# Tuning an antibody against the anaerobic benzoate catabolism transcriptional regulator

The target is the anaerobic benzoate catabolism transcriptional regulator.

Target sequence: MAKDQKTDPRAASGADRHIGARIRALRLETGTSQEALAAAIGVSFQQVQKYEKGVNRVAASTLMEIARALGVGVEALYPRESKTGSREIWLDDPQAQDIGAVMGKLNAEGRRLLLQIARSLAADEKLRIKDRK

Starting antibody Fv, numbered sequentially along each chain: VH: DVQLQESGPSLVKPSQTLSLTCSVTGDSVTNKVWSWIRKFPGNRLEYMGYVPKDGSENYNPSLKSRISITRDTSKNQYYLDLNSVTTEDTATYYCANVIPSYWGQGTLVTVSA VL: DIVLTQSPATLSVTPGNSVSLSCRASQSLEDVLHWYQQKSHESPRLLIKFVDDRMSGIPSRFSGSGSGTDFTLSINSVETEDFGMYFCQQFYDDFMTFGGGTKLEIK

Folding the sequences together gives this model.
């Protein structure tokens, strides 16, 4: 076994495979060759192949260059669960999922009471999300 | 708007070559990766193949000895040739882009003696 | 070849009710799976890309979910215009395949 591989244990993770598969799908959609993409982002043809297979992690700056080269927004390269900036983030929140599990254990009366409590908490300005800046 | 239209014979005899044309309007045949897809009786879809701009052939392995997809940029058309057809090649044939997201109307081809 | 298995083969539903259509892959697709609708005498129509990215013009009653090998197309409050065939399609490897389809029909 090679010496310690602590550079990033997630370098070829499930997220990298998702990103690579999306790069390939969108590249084919635009008719762009692997060589053309490699030239556009300043890497070797072999590096593009590794990105598409999810073998190598793609740095954030490189993802922006790939998105520009393919004519898509950067969010098109990420799995849905990595997207940000909307109320959909709360549906993926572990605490929101825990609340759902609790509701699953309650009868109709219990669910109504839980909702009343939640609405009361949301009405308290001290407990609401605050704007920064 | 991109429009695709298949044309060709509706009846082909066994052992002959099935030849279809896709006419592309609203875009150049060189601007996208184009494909052929067919639907068998019984509603099963089969992706037949596509040819990217670089000319590399990406054919369904079950068809690779019989299929050819080519294009003519001056006519803005691309073509399907399927050799040595049998009755099992009876299907509705669609031209489409590689995704696919643009589809032709489809043309029914019956292979029958 | 990546095999996509759709179930059920036929789904009978009364308009207004909700349904879920299943697509199972023989190996992980990550999330490179698309859903198509084909109505009688029409060409297939791309509904959803990448599991859950609904195409422009597709009603919000259509939604997709799943990951890995198990994927679902949901239709909330089915309308009469929704009856027809539904196909999943993988675009994960160099050779694309379709599922066998689910026929959605009036009960």
């Amino acid at each position: 076994m090679a010496k310690d591989q602590k550079t990033d244990p997630r370098a070829a993770s499930g997220a990298d495979r998702h990103i690579g598969a999306r790069i390939r799908a969108l590249r084919l959609e635009t008719g762009t060759s692997q060589e053309a993409l490699a030239a556009a982002i300043g890497v070797s043809f072999q590096q593009v192949q590794k990105y598409e297979k999810g073998v190598n992690r793609v740095a954030a700056s490189t993802l922006m260059e790939i998105a520009r080269a393919l004519g898509v927004g950067v969010e098109a390269l990420y799995p849905r669960e990595s997207k940000t900036g909307s109320r959909e983030i709360w549906l993926d929140d572990p605490q929101a999922q825990d609340i759902g599990a609790v509701m699953g254990k309650l009868n109709a009366e219990g669910r109504r009471l839980l909702l009343q409590i939640a609405r009361s908490l949301a009405a308290d300005e001290k407990l609401r999300i605050k704007d920064r800046k | 708007d991109v429009q695709l239209q298949e044309s060709g014979p509706s009846l082909v005899k066994p052992s002959q070559t099935l030849s279809l044309t896709c006419s592309v309007t609203g875009d150049s045949v060189t601007n996208k990766v184009w494909s052929w897809i067919r639907k068998f009786p019984g509603n099963r879809l089969e992706y037949m193949g596509y040819v990217p701009k670089d000319g590399s052939e990406n054919y369904n392995p079950s068809l690779k000895s019989r299929i050819s997809i080519t294009r003519d940029t001056s006519k803005n058309q691309y073509y399907l040739d399927l050799n040595s057809v049998t009755t099992e090649d009876t299907a509705t044939y669609y031209c489409a882009n590689v995704i696919p997201s643009y589809w032709g109307q489809g043309t029914l081809v019956t292979v029958s003696a | 070849d990546i095999v996509l298995t759709q179930s059920p083969a036929t789904l009978s539903v009364t308009p207004g009710n909700s349904v879920s259509l299943s697509c199972r892959a023989s190996q992980s697709l990550e999330d490179v799976l698309h859903w198509y609708q084909q109505k009688s005498h029409e060409s297939p129509r791309l509904l959803i890309k990448f599991v859950d990215d609904r195409m422009s013009g597709i009603p919000s009653r259509f939604s997709g979910s799943g990951s890995g090998t198990d994927f679902t197309l949901s239709i909330n409050s089915v309308e009469t215009e929704d009856f027809g065939m539904y196909f999943c399609q993988q675009f994960y490897d160099d050779f694309m395949t379709f599922g066998g389809g689910t026929k959605l029909e009036i009960k």

Every structure and outcome here comes from computation, with nothing measured in the lab.

## 1. What happens with heavy I99N and light K49Y/D93W?

Heavy I99 rests against target E29, which also forms a salt bridge with light K49. Light D93 makes a backbone hydrogen bond to target R24.

Prediction: Computed binding drops sharply, and the starting design remains the parent. No reliable complex emerges. Disturbing both partners of target E29 is a plausible cause, but the three mutations cannot be separated.

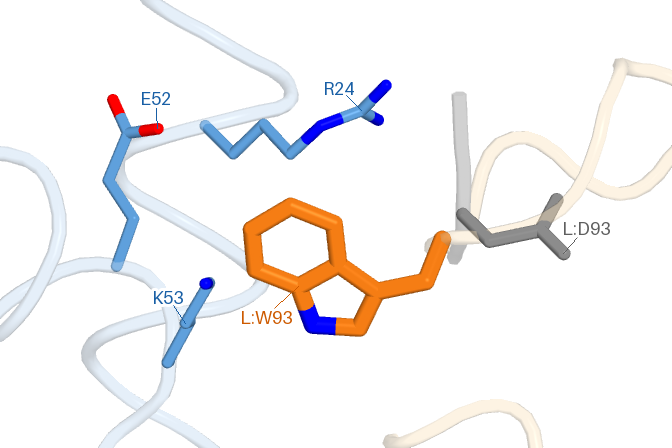
Light D93W near target R24, E52 and K53, with the old side chain gray, the new one orange and target residues blue. These views use one predicted model apiece and draw its polar contacts as dashes; some don't hold up in repeat predictions, and the text doesn't count them.

## 2. What does light K49N do alone?

This framework lysine pairs its positive charge with target E29.

Prediction: Computed binding again goes far down, so the lysine stays. The model cannot place the antibody with confidence. Asparagine is shorter and neutral, which suggests that the salt bridge is an important anchor.

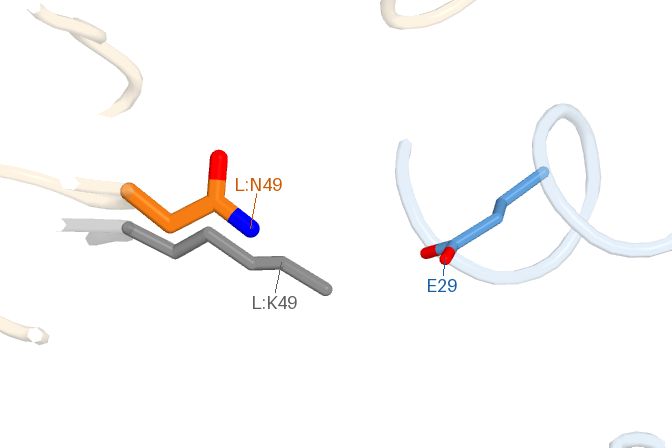
Light K49N beside target E29.

## 3. How does heavy P52L fare?

Heavy P52 sits in CDR-H2 and has no consistent contact with the target.

Prediction: Computed binding goes up, making this the new parent. The leucine only grazes target L28, while the antibody shifts and light D53 loses its salt bridge to target R22. The contacts alone hardly explain the gain; removing proline's backbone constraint may let the loop settle differently.

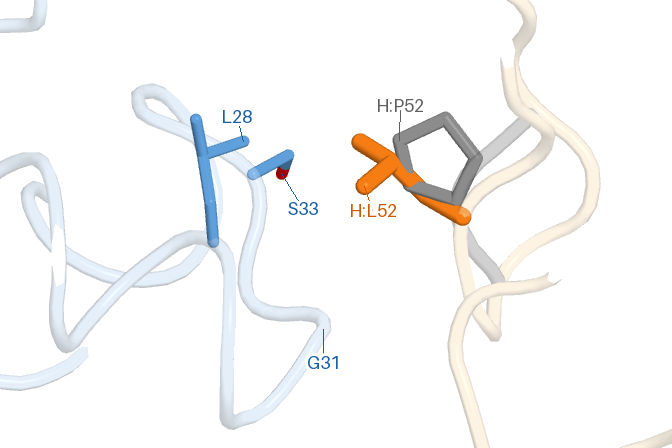
Heavy P52L near target L28, G31 and S33, with the old binder overlaid on the new pose.

## 4. What follows from light Y92G?

In CDR-L3, the ring of light Y92 lies against target A21.

Prediction: Computed binding goes down, and the tyrosine is retained. Glycine makes a backbone hydrogen bond to target R24, but the pose moves and two salt bridges disappear: light D31 to target R22, and light D94 to target R24. The ring probably both covers the small alanine and helps keep those charges aligned.

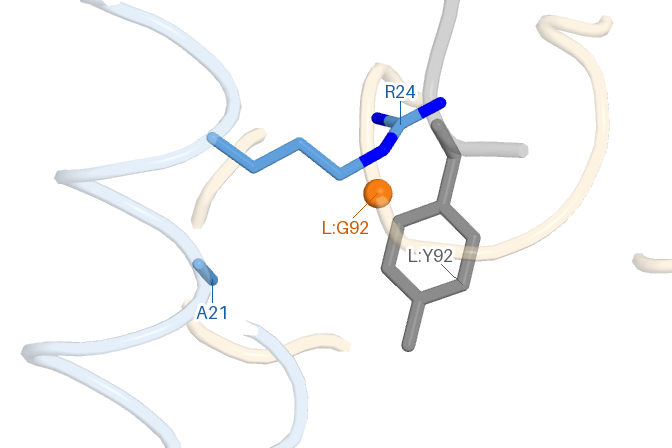
Light Y92G with target A21 and R24.

## 5. What do heavy S56K and light D52S do together?

Heavy S56, in CDR-H2, has no stable partner on the target. Light D52, in CDR-L2, forms a salt bridge with target R80.

Prediction: Computed binding rises, and both mutations are carried forward. Light S52 just brushes target R80, and neighboring light D53 takes over the salt bridge. Heavy K56 finds no lasting contact. One aspartate may suit that arginine better than two adjacent ones, though neither mutation can be credited alone.

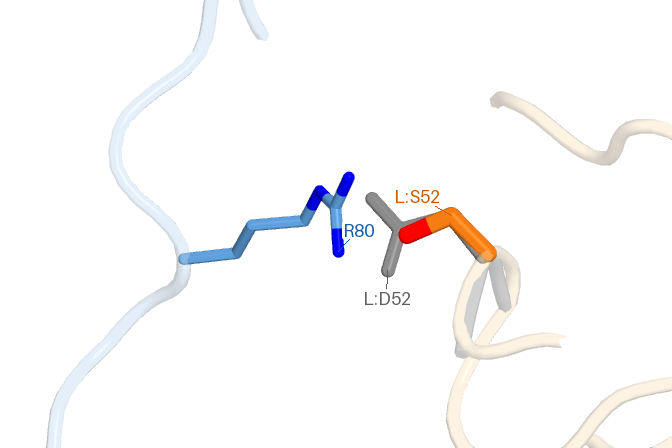
Light D52S beside target R80, with the old binder overlaid on the new pose.

## 6. Where do heavy I99Y and light D53Y/D94N lead?

Heavy I99 contacts target E29, while light D53 and D94 form salt bridges with target R80 and R24, respectively.

Prediction: Computed binding falls steeply, and the parent stands. There is no trustworthy pose to inspect. Removing two charge partners while adding two bulky rings could cost both attraction and fit.

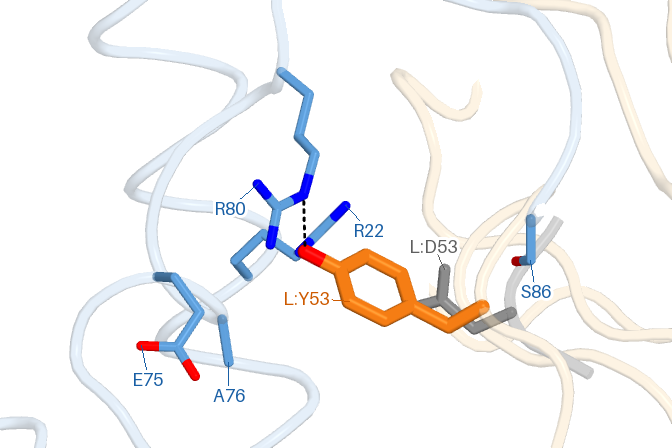
Light D53Y among target residues including R22, E75 and R80.

## 7. What is the effect of light F91L/M96F?

Both positions belong to CDR-L3. Light F91 packs against target A25 and L28, whereas light M96 makes no regular contact.

Prediction: Computed binding goes down, so the pair is dropped. Light L91 merely skims target R24, and light F96 skims target L28. Light D53 regains a salt bridge to target R22, but that apparently cannot offset the hydrophobic packing lost with the original ring.

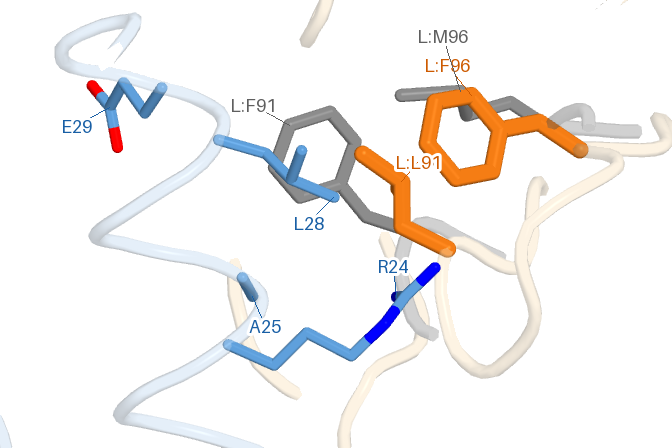
Light F91L/M96F with target R24, A25, L28 and E29.

## 8. How does the design respond to heavy K32R?

Heavy K32, in CDR-H1, has no persistent contact with the target.

Prediction: Computed binding holds about level, and the parent is kept. Arginine finds no partner either, as might be expected of a swap that preserves charge outside the contact surface.

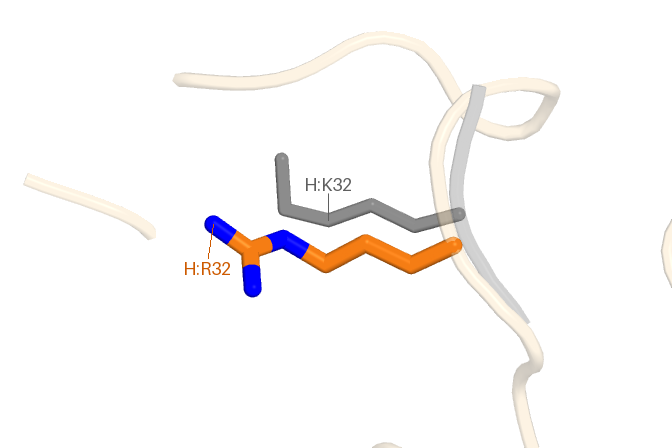
Heavy K32R, with no target residue close enough to draw.

## 9. What comes of light F50L/D53N?

In CDR-L2, light F50 lies across target R22, A25 and L26, and light D53 pairs with target R80.

Prediction: Computed binding declines, and neither mutation is kept. Light L50 scarcely reaches target R22, and light N53 has no steady partner. The antibody also shifts, breaking the salt bridge between light D31 and target R22. Leucine probably covers less of the helix than a flat ring does, although the lost charge may matter too.

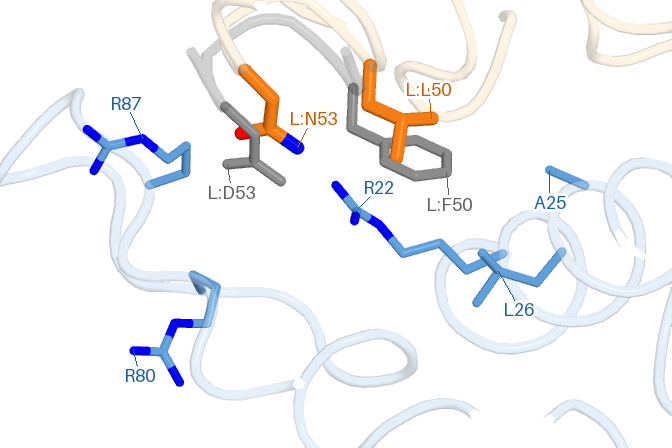
Light F50L/D53N near target R22, A25, L26 and R80.

## 10. How do heavy K53R and light D31Y/F91I play out?

Heavy K53 lightly touches target T30 and G31. Light D31 packs against and hydrogen-bonds to target H18, and forms a salt bridge with target R22. Light F91 covers target A25 and L28.

Prediction: Computed binding goes down, leaving the parent in place. In a shifted pose, heavy R53 hydrogen-bonds to the backbone of target T30 and G31, and light Y31 leans on target R17 and H18. Light I91 contacts target A25 and makes a backbone hydrogen bond to target R24.

Other contacts form too, but light E30 loses its packing on target H18 and A21, and light F50 leaves target L26. The gains may not repay these losses and the removal of the aspartate and phenylalanine.

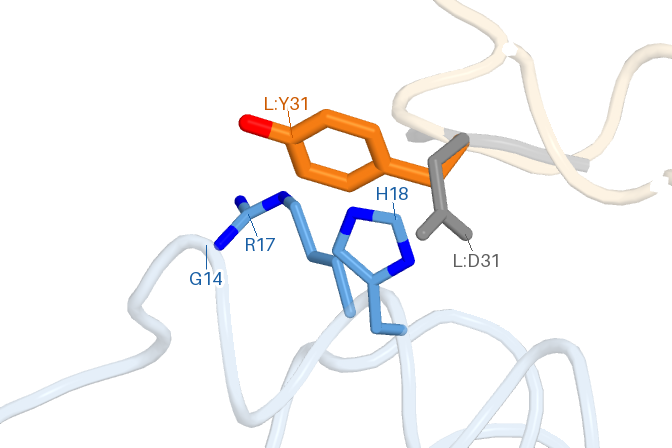
Light D31Y near target G14, R17 and H18, with the old binder overlaid on the new pose.

## 11. What happens with heavy V33G and light E30F/F95P?

Heavy V33 sits against target G31. Light E30, in CDR-L1, contacts target R17, H18 and A21, forming a salt bridge with the arginine. Light F95 has no consistent contact.

Prediction: Computed binding goes up, and all three mutations join the parent. Light F30 packs against target R17 and H18 without the salt bridge, heavy G33 only grazes target G31, and light P95 has no stable partner.

As the pose shifts, light F91 leaves target L28, heavy L52 settles onto target L28 and S33, and heavy K53 forms a backbone-to-backbone hydrogen bond with target G31. Removing the valine may let CDR-H2 approach this target loop, but either light mutation could also contribute.

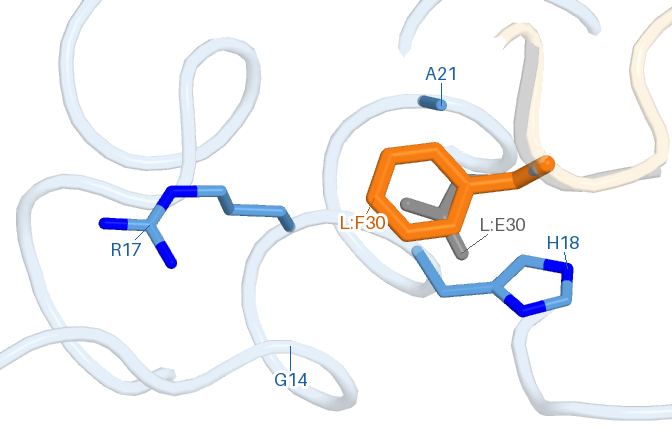
Light E30F near target G14, R17, H18 and A21, with the old binder overlaid on the new pose.

## 12. What do heavy I99M and light F30Y/D93Q bring?

Heavy I99 now contacts target L28 and E29, and light F30 covers target R17 and H18. Light D93 only brushes target R24 and K53.

Prediction: Computed binding is essentially unchanged, so the parent stays. Heavy M99 keeps only target E29, while light F91 regains target L28. Light Y30 preserves the ring contacts, and light Q93 still brushes target R24. Similar overall packing likely explains the tie.

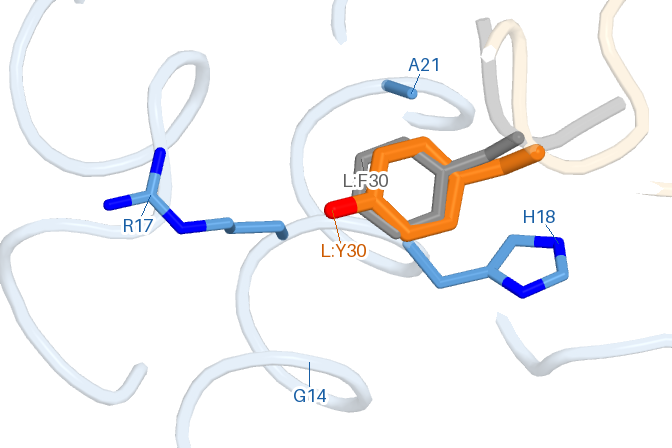
Light F30Y with target G14, R17, H18 and A21.

## 13. How does heavy G33D/Y50H fare?

Heavy G33 makes glancing contact with target G31, and heavy Y50 presses against target L28.

Prediction: Computed binding falls, and the pair is set aside. Heavy D33 packs against target G31, but heavy H50 hardly reaches target L28. Heavy I99 also loses that leucine, although light F91 regains it, and heavy K56 loses contact with target E35. The smaller, more polar ring may cover leucine poorly, and confining an aspartate beside the loop could add a cost.

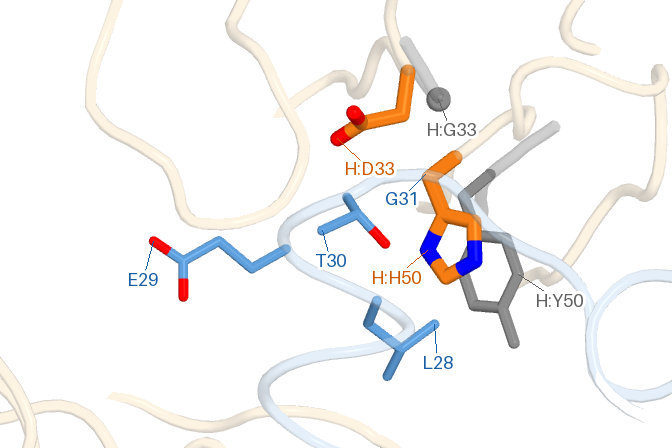
Heavy G33D/Y50H with target L28, E29, T30 and G31.

## 14. What does light D93G do?

Light D93 sits just within reach of target R24 and K53.

Prediction: Computed binding stays about the same, and the parent is unchanged. Glycine still skims target R24, while heavy L52 slips off target L28. Together with step 12, this suggests that the aspartate side chain contributes little here.

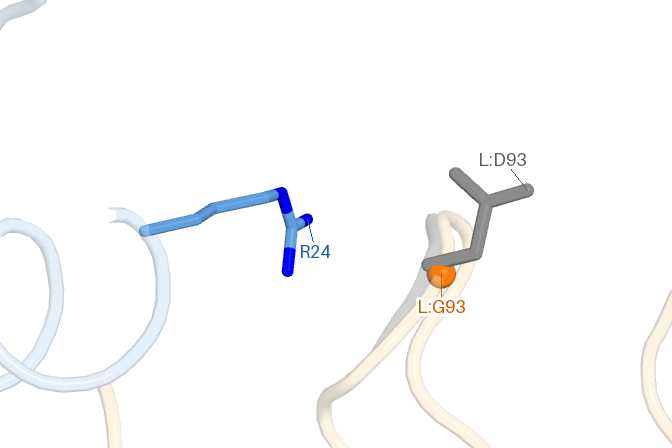
Light D93G beside target R24, with the old binder overlaid on the new pose.

## 15. What is the effect of heavy K56H?

In the current parent, heavy K56 lies against target S33 and E35.

Prediction: Computed binding barely moves, and the lysine remains. Histidine keeps the contact with target S33 but not E35, which implies that reaching the glutamate adds little.

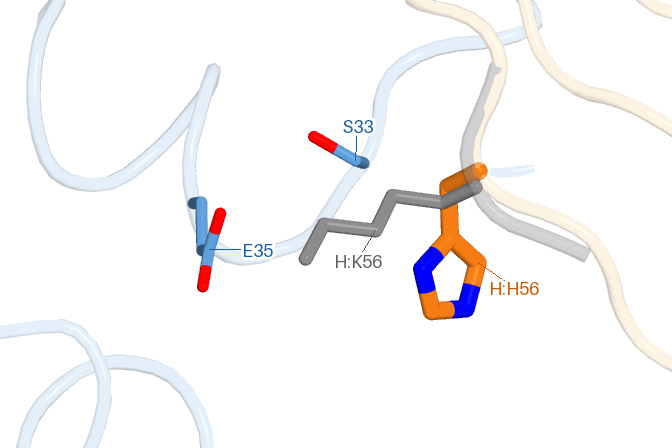
Heavy K56H with target S33 and E35.

## What this target wants from a binder

The best design comes from step 11 and carries heavy V33G/P52L/S56K and light E30F/D52S/F95P. Its computed binding is far above that of the starting design, and its interface is predicted with confidence.

Final sequence: VH: DVQLQESGPSLVKPSQTLSLTCSVTGDSVTNKGWSWIRKFPGNRLEYMGYVLKDGKENYNPSLKSRISITRDTSKNQYYLDLNSVTTEDTATYYCANVIPSYWGQGTLVTVSA VL: DIVLTQSPATLSVTPGNSVSLSCRASQSLFDVLHWYQQKSHESPRLLIKFVSDRMSGIPSRFSGSGSGTDFTLSINSVETEDFGMYFCQQFYDDPMTFGGGTKLEIK

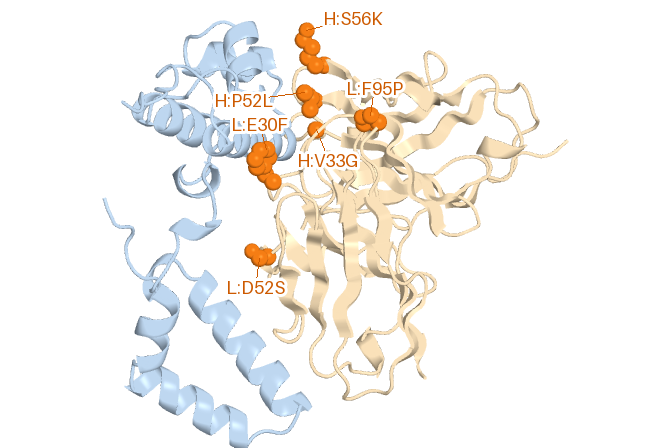
The final complex, with the target pale blue, the binder pale orange and side chains that differ from the start as orange spheres.

The predictions favor opposite charges facing the target's charged helical surface. The clearest case is light K49 against target E29. Light D31, D53 and D94 meet target R22, R80 and R24, respectively, though each is replaced only alongside other mutations.

They also favor aromatic cover: light F50 over target R22, A25 and L26, light F91 on target A25, light Y92 on target A21, and heavy Y50 on target L28. At light position 30, either phenylalanine or tyrosine appears to suit target R17 and H18. Heavy V98 and I99 add aliphatic packing around target L28 and E29.

At the target's G31 to S33 loop, the favored arrangement combines glycine at heavy 33, leucine at heavy 52, and hydrogen bonds from heavy D54 and the backbone of heavy K53. There is some latitude at heavy 32, heavy 56 and light 93.

The predictions argue against neutralizing light K49 or stripping the ring from light Y92. Less directly, they discourage shrinking the other contact rings, removing the paired aspartates, or placing a charge at heavy 33.